Shaping a nanobody against a halobacterial YcfA protein

The target, a YcfA family protein from Halobacteria, poses an awkward chemical problem: its surface mixes greasy and aromatic side chains with charged ones and exposed backbone. A binder has to cover the oily parts without stranding polar groups away from water. All the structures and binding outcomes here come from computation, and none is measured.

The target sequence, possibly one domain of the protein: MGRRRYSGEDVRKVLVNHGPFYVDRIRGDHYILRWEPPADHDSSSRTVPVPDHDDLSTGTLRAIGEQAGMKDFQAFLDWLDRNS

The starting nanobody: QVQLQESGGGLVQAGGSLRLSCAASGRTSSIGTFGWFRKAPGKEREFVAAINWSSGSTYYADSVKGRFAFSRDNAKNTVYLQMNSLKPEDTAVYYCVASLFDLFSSPKPSAFDYWGQGTQVTVSS

Folding the sequences together gives this model.
């Protein structure tokens, strides 16, 4: 069985509902997701653009996973599957 | 798939110390954050501490700050919780937890994907 298809809506919802992100704004055909460190920590915030498309490419999924802090791409896909 | 195994629990007198260990196995390269939760009878699971695997940055619940120290051993895929100045209210089952995200998202149990089976810590007065 090959890779499951993932829409931008599905990925966004899992990242928001089961991950640490919130929708900061919409820019064009992208939802801009954001995470901010705890107030007492000197860490950079994180921004994850998610296209509002029906079928995201593998390259786009890889970029989203990487930006979200998931270093292992297959672990990211498995995580999406478990929480979809 | 990640498996977490806690050790180091036991019975200790108030004011004493214990060191908990958590060894990870399986797809450990996918772990971004380790943490500890605890569950006392009649209470909700309570966040204790977290450590970002890459940076070593630590996060503590207010109830344990200054008394507990969370550290890691990258070579052994193992993290440690040094618990000092223990109080009877620290009595609980302690769970090692892990998240796939390389950032600390939330002190809620739902933020952590993997859970160990727990180790009992009992602090007598």
């Amino acid at each position: 069985m090959g890779r499951r298809r993932y829409s931008g809506e599905d990925v966004r919802k899992v990242l928001v509902n089961h991950g640490p992100f919130y929708v900061d704004r919409i820019r064009g055909d992208h939802y801009i997701l954001r995470w901010e460190p705890p107030a007492d920590h000197d860490s950079s915030s994180r921004t994850v653009p998610v296209p509002d498309h029906d079928d995201l490419s593998t390259g786009t999924l890889r970029a989203i996973g990487e930006q979200a802090g998931m270093k292992d791409f297959q672990a990211f896909l498995d995580w999406l599957d478990r929480n979809s | 798939q990640v498996q977490l195994q806690e050790s180091g629990g036991g019975l200790v007198q108030a004011g004493g110390s214990l060191r908990l260990s958590c060894a990870a196995s399986g797809r450990t390269s996918s772990i971004g954050t380790f943490g500890w939760f605890r569950k006392a009878p009649g209470k909700e699971r309570e966040f204790v501490a977290a450590i970002n695997w890459s940076s070593g940055s630590t996060y503590y619940a207010d109830s344990v700050k200054g008394r507990f120290a969370f550290s890691r051993d990258n070579a052994k895929n193992t993290v440690y919780l040094q618990m000092n100045s223990l109080k009877p209210e620290d009595t609980a089952v302690y769970y090692c937890v892990a998240s796939l995200f390389d950032l600390f998202s939330s002190p809620k149990p739902s933020a952590f994907d993997y859970w160990g089976q727990g180790t009992q810590v009992t602090v007598s007065s």

Nanobody positions are numbered straight along the chain, without an antibody numbering scheme. Each mutant is built on the best design so far and compared with it.

The binder's L100, in the CDR3 loop, rests on the target's M70 and W79. Does L to A at position 100 make binding tighter or looser? Looser, by prediction. Alanine still meets M70 but no longer reaches W79, so lost hydrophobic contact is the likely cost.

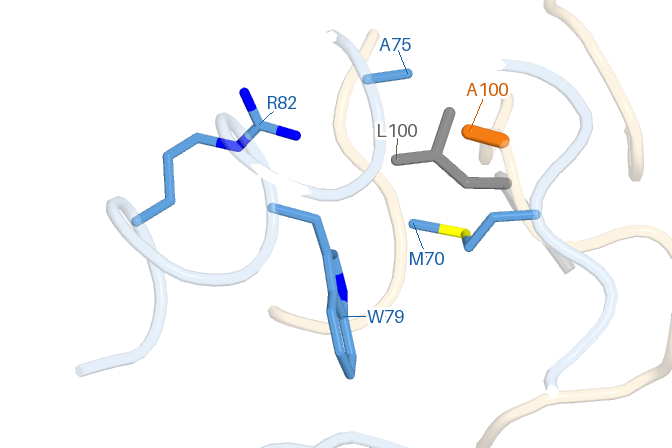
L to A at position 100 near the target's M70 and W79, with the old side chain gray, the new one orange and target residues blue. Each close-up shows one of several predicted models, with close polar atoms joined by dashes; the text counts only contacts that most of the models share.

The binder's T58, in CDR2, grazes the target's H41. In CDR3, L103 lies against the target's P20, W35 and R46, and D113 hydrogen-bonds to its W79. Does combining T to S at position 58, L to F at 100, L to K at 103 and D to I at 113 help or hurt? It is predicted to hurt badly, and no reliable binding pose emerges. Lysine beside the target's positive R46 is one suspect among four.

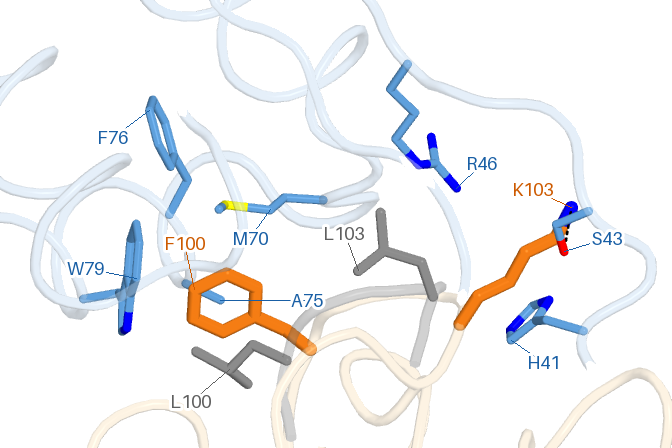
L to F at position 100 and L to K at 103, with the target's R46, M70 and W79.

In CDR1, S30 touches the target's D72. Does S to V at position 30 raise affinity, lower it or leave it alone? Computed affinity is about the same. Valine adds contact with the target's A75, apparently worth little, and is not kept.

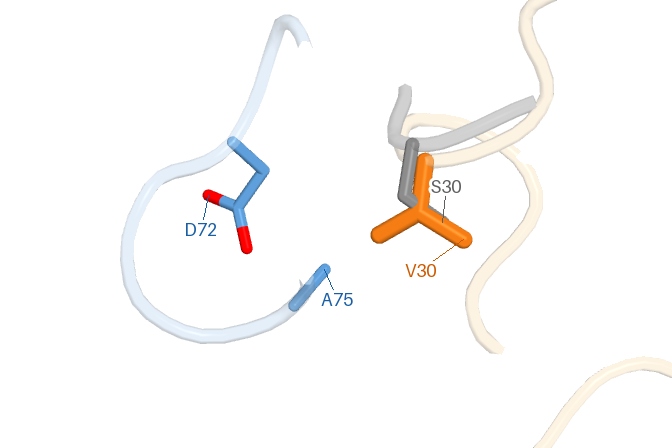
S to V at position 30, with the target's D72 and A75.

The binder's S105 touches the target's P20 and D113 bonds to its W79, while F34 (CDR1) and S106 have no steady partner. How would F to M at position 34, S to Y at 105, S to G at 106 and D to N at 113 fare together? Better, the modelling says, and all four are carried forward.

The new Y105 spreads across the target's G19, P20, F21 and W79 and hydrogen-bonds to its A68 backbone, a natural job for a flat ring with a polar tip. N113 only brushes the target. The pose shifts: the binder's K108 and S110 gain hydrogen bonds to the target's N17 backbone and H18 respectively, while L100 leaves W79. Tyrosine is a plausible contributor, but the credit belongs to the group.

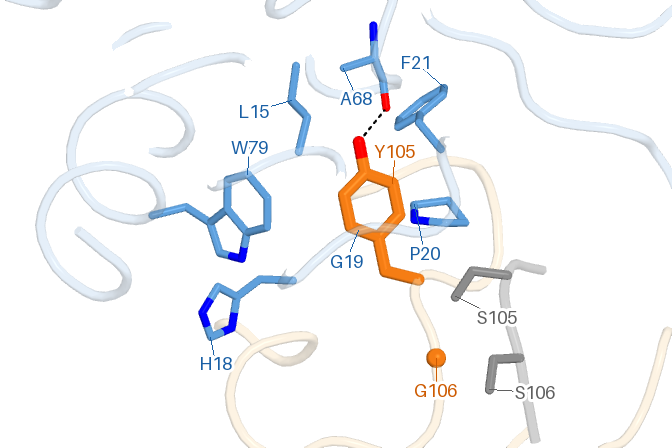
S to Y at position 105 and S to G at 106, with the target's G19, P20, F21, A68 and W79.

G32, in CDR1, has no lasting contact with the target. What is the verdict on G to Y at position 32? Strongly favorable in the prediction, and this becomes the best design so far. Tyrosine makes no steady contact either, so contacts don't explain the gain. Replacing a flexible glycine may steady the binder's loops.

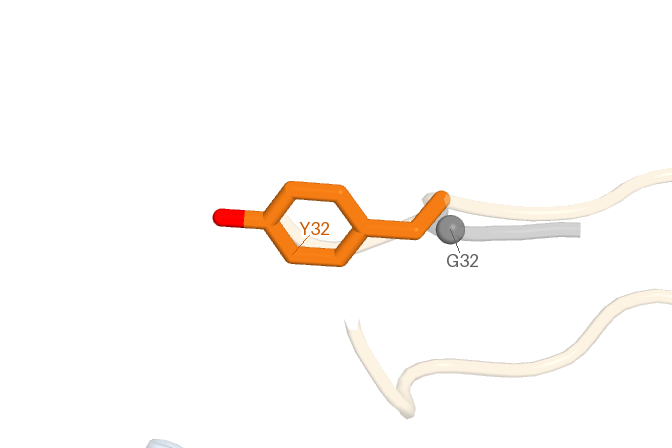
G to Y at position 32, with no target residue close enough to draw.

Now the binder's L100 touches the target's M70, and D102 forms a salt bridge with its R46 and a backbone hydrogen bond with its G69. Y105 and N113 sit as just described. What should we expect from L to M at position 100, D to S at 102, Y to I at 105 and N to M at 113? Much weaker predicted binding. The pose moves, the salt bridge disappears and I105 reaches only P20. Extra packing by the methionines apparently cannot compensate.

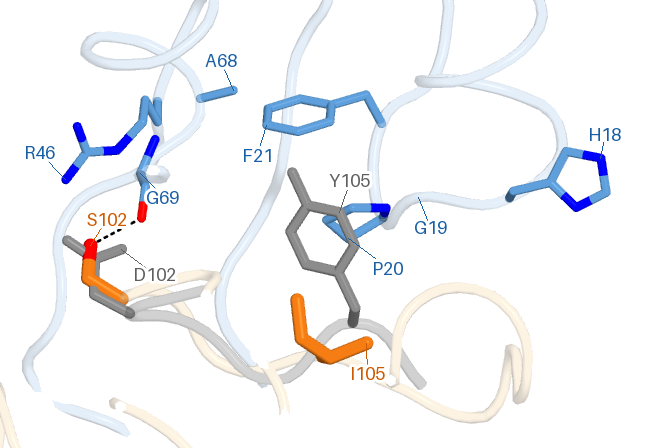
Y to I at position 105 and D to S at 102, with the target's P20, R46 and G69.

P107, in CDR3, has no steady target partner. Is binding tighter or looser with P to D at position 107? Far looser in the model. Aspartate finds no partner either; perhaps proline's rigid ring holds the loop in shape.

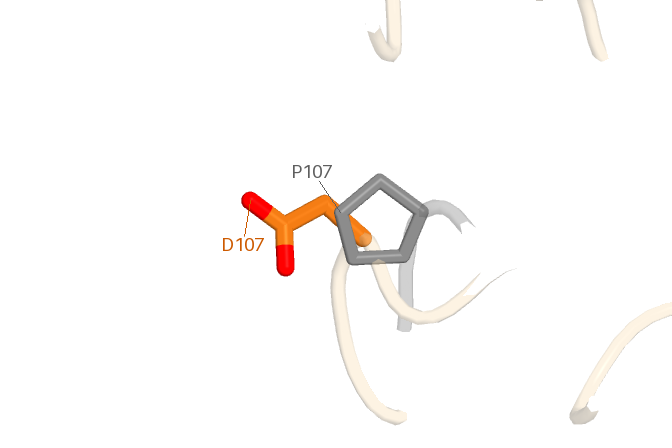
P to D at position 107, with no target residue within drawing range.

F112, late in CDR3, just skims the target's R82. Does F to Q at position 112 help or hurt? It hurts predicted binding severely. Glutamine skims R82 too, leaving the loss unexplained by contacts. The ring may support the loop from within the nanobody.

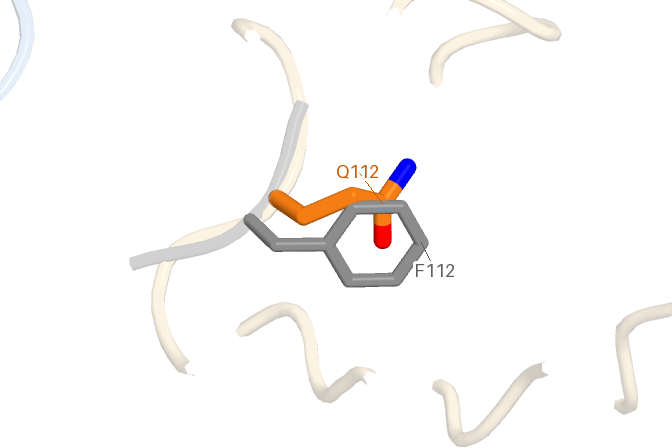
F to Q at position 112, with no target residue near enough to show.

The binder's S57, in CDR2, grazes the target's H41. D102 pairs with the target's R46, L103 leans on its W35 and R46, and S110 bonds to its H18 and W79. How should we class S to T at position 57, D to E at 102, L to V at 103 and S to A at 110? Together they sharply reduce computed affinity. Glutamate keeps the salt bridge and adds another to the target's K71, but V103 loses R46, A110 loses the H18 hydrogen bond, and Y105 slips off G19 and W79. These losses seem to outweigh the added charge pair.

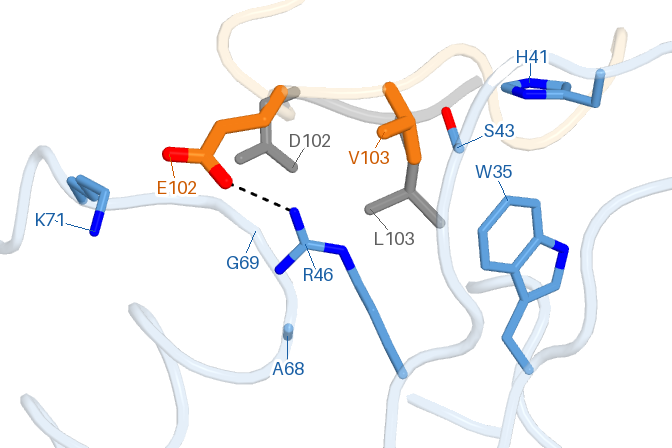
D to E at position 102 and L to V at 103, with the target's W35, R46 and K71.

The binder's F101 sits on the target's G69, M70 and W79, and Y105 covers the patch around its P20. K108 and S110 both touch the target's H18, and K108 now bonds to its G19 backbone. How would F to I at position 101, Y to S at 105, K to V at 108 and S to G at 110 fare? Far worse, by prediction, with no trustworthy pose. Removing two rings and two polar side chains probably strips away too much at once.

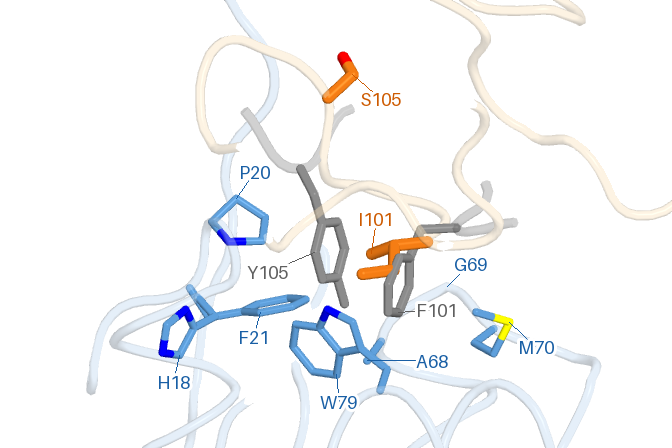
Y to S at position 105 and F to I at 101, laid onto the earlier design's pose beside the target's P20, M70 and W79.

The binder's D102 holds the target's R46 by charge and its G69 by backbone. What is the verdict on D to S at position 102 alone? Unfavorable, with modelled binding plainly down. Serine keeps the backbone bond and adds another hydrogen bond to G69, but loses the salt bridge, which suggests that the charge matters.

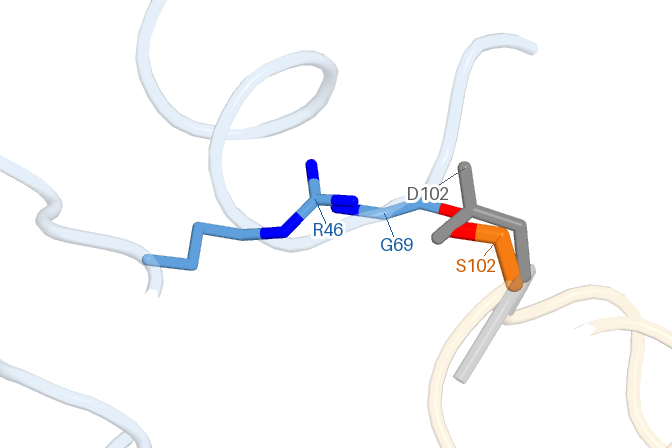
D to S at position 102, with the target's R46 and G69.

R27, in CDR1, currently has no steady partner. L100 touches the target's M70, L103 its W35 and R46, and Y105 the patch around its P20. What is expected of R to K at position 27, L to T at 100, L to M at 103 and Y to P at 105? Comparable predicted binding, so none is kept. P105 only grazes G19 and P20, but K27 forms a salt bridge with the target's D72, T100 adds A75 and M103 adds P20. Those gains may offset the missing tyrosine, or proline may favor a useful loop shape.

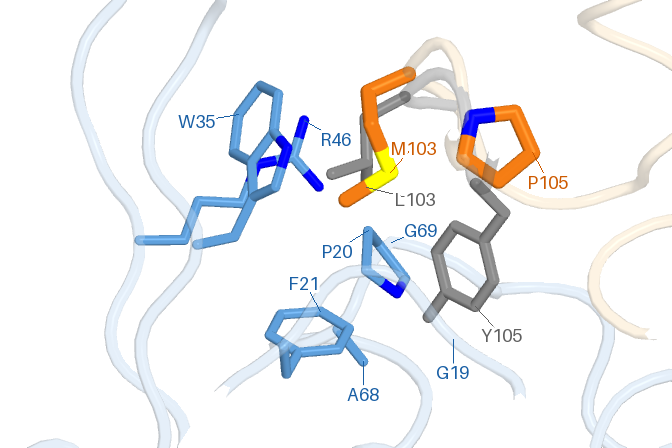
L to M at position 103 and Y to P at 105, with the target's P20, W35 and R46.

The binder's Y105 covers the target's G19, P20, F21 and W79 and bonds to its A68 backbone. Is binding tighter or looser with only Y to S at position 105? The prediction is much looser. Serine retains just P20, so in this setting tyrosine's broad footprint appears important.

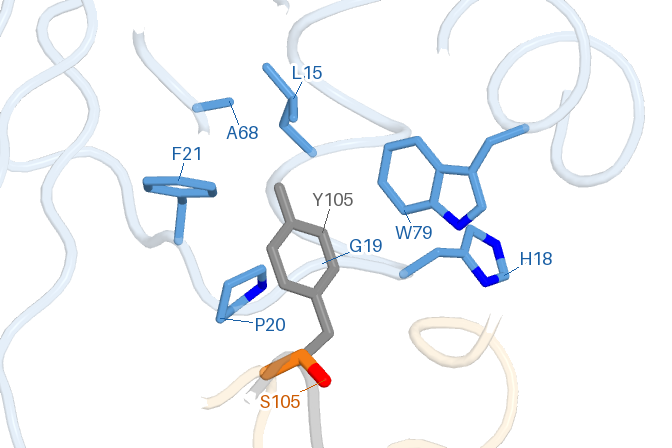
Y to S at position 105, with the target's G19, P20, F21, A68 and W79.

Starting from those same tyrosine contacts, does Y to Q at position 105 help or hurt? It does heavy damage to computed binding. Glutamine also touches only P20, and as the pose shifts, the binder's K108 and S110 lose interactions with the target's H18. Length and polarity seem a poor substitute for the ring.

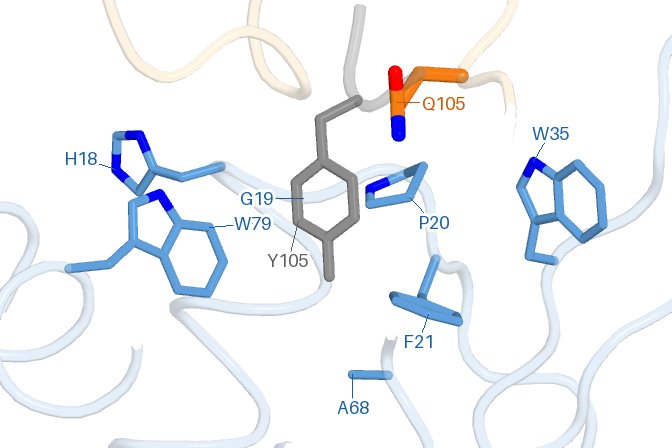
Y to Q at position 105, with the target's H18, P20, F21 and W79.

The binder's N113 lightly brushes the target's M70, W79 and R82. Does N to F at position 113 enhance or reduce affinity? Predicted affinity falls steeply, even though phenylalanine packs against M70 and W79 and gains a backbone hydrogen bond to R82. K108 loses its contact with the target's H18, hinting that bulk here disturbs the rest of the loop.

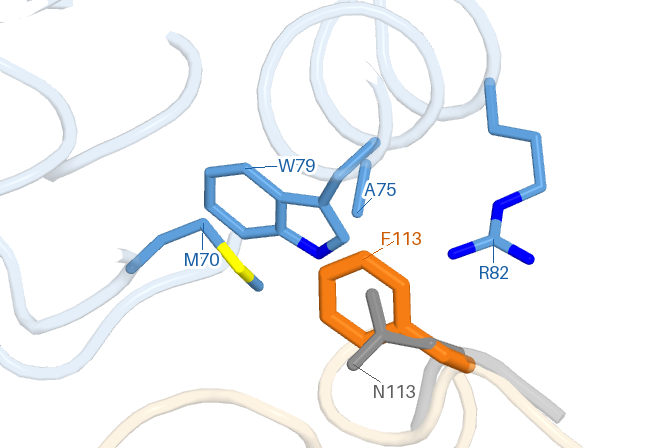
N to F at position 113, with the target's M70, W79 and R82.

The binder's L100 and N113 border the target's M70, L103 meets its W35 and R46, and Y105 lies over its P20. How would L to A at position 100, L to D at 103, Y to S at 105 and N to Y at 113 fare? Far worse in the calculation, which finds no dependable pose. Serine at 105 is costly alone and could account for much of this.

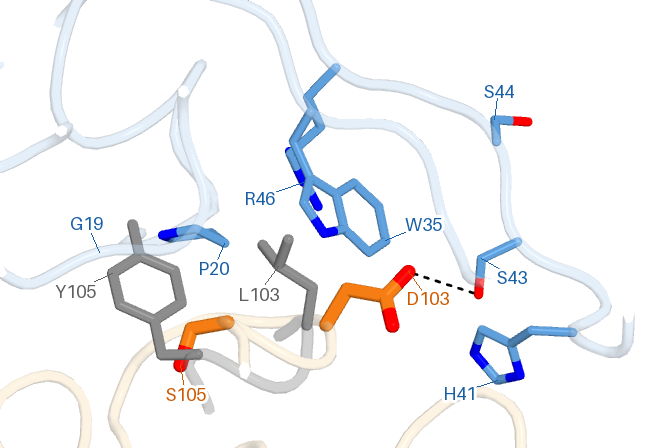
Y to S at position 105 and L to D at 103, with the target's P20, W35 and R46.

F104, in CDR3, makes only glancing contact with the target's P20. What is the verdict on F to L at position 104? Strongly unfavorable for predicted binding. Leucine settles against the target's H41, the pose shifts, and Y105 loses G19 and F21. The phenylalanine may help position its neighbors.

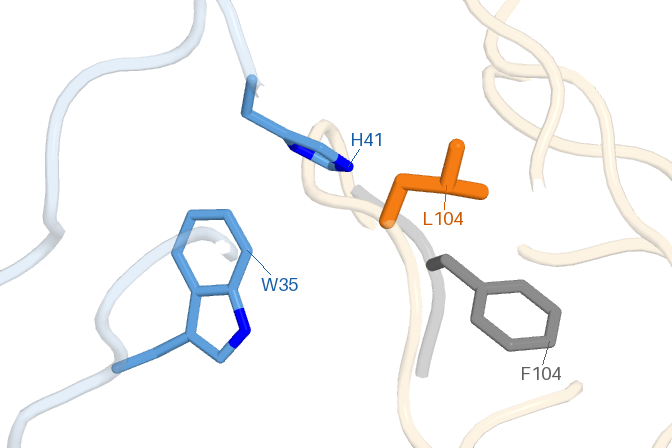
F to L at position 104, with the target's W35 and H41.

The binder's L100 rests on the target's M70. What should we expect from L to F at position 100 alone? Greatly impaired binding, says the model. Phenylalanine still touches M70, so the contacts offer no explanation, though a rigid ring may fit this spot poorly.

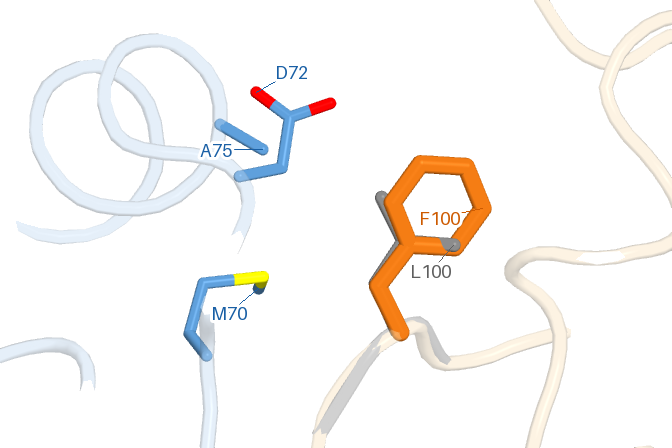
L to F at position 100, with the target's M70, D72 and A75.

The best design overall carries G to Y at position 32, F to M at 34, S to Y at 105, S to G at 106 and D to N at 113. It is predicted to bind far better than the start, with a confidently modelled interface.

Its sequence: QVQLQESGGGLVQAGGSLRLSCAASGRTSSIYTMGWFRKAPGKEREFVAAINWSSGSTYYADSVKGRFAFSRDNAKNTVYLQMNSLKPEDTAVYYCVASLFDLFYGPKPSAFNYWGQGTQVTVSS

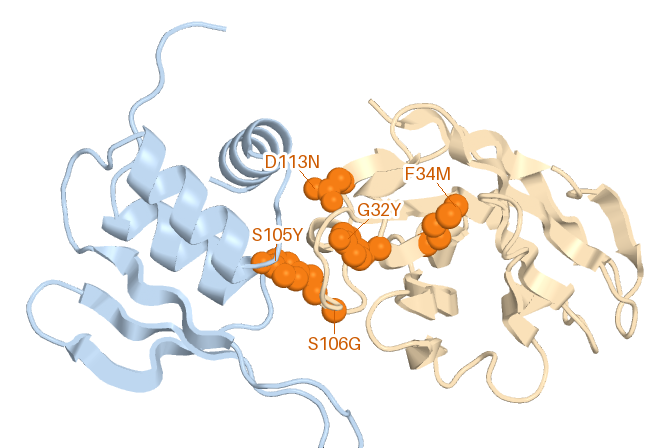
The final complex, with the target pale blue, the binder pale orange and side chains that differ from the start as orange spheres.

The predictions favor an interface carried by CDR3. They prefer leucine at binder position 100, against the target's M70, and aspartate at 102, paired with its R46. Tyrosine suits 105, covering the target's G19 to F21 and W79, although proline is tolerated alongside other mutations. The favored design also keeps F101 on the target's M70 and W79, hydrophobic L103 on its W35 and R46, and polar K108 and S110 at its H18, though none of these is tested alone.

The predictions also favor Y32, F104, P107 and F112, which hardly touch the target and may shape the binder instead. They argue against phenylalanine at 100 or 113, serine or glutamine at 105, and dropping the charge at 102. Nor do they reward new contacts for their own sake: a salt bridge from the binder's R27 to the target's D72 turns up in several mutants expected to bind far worse.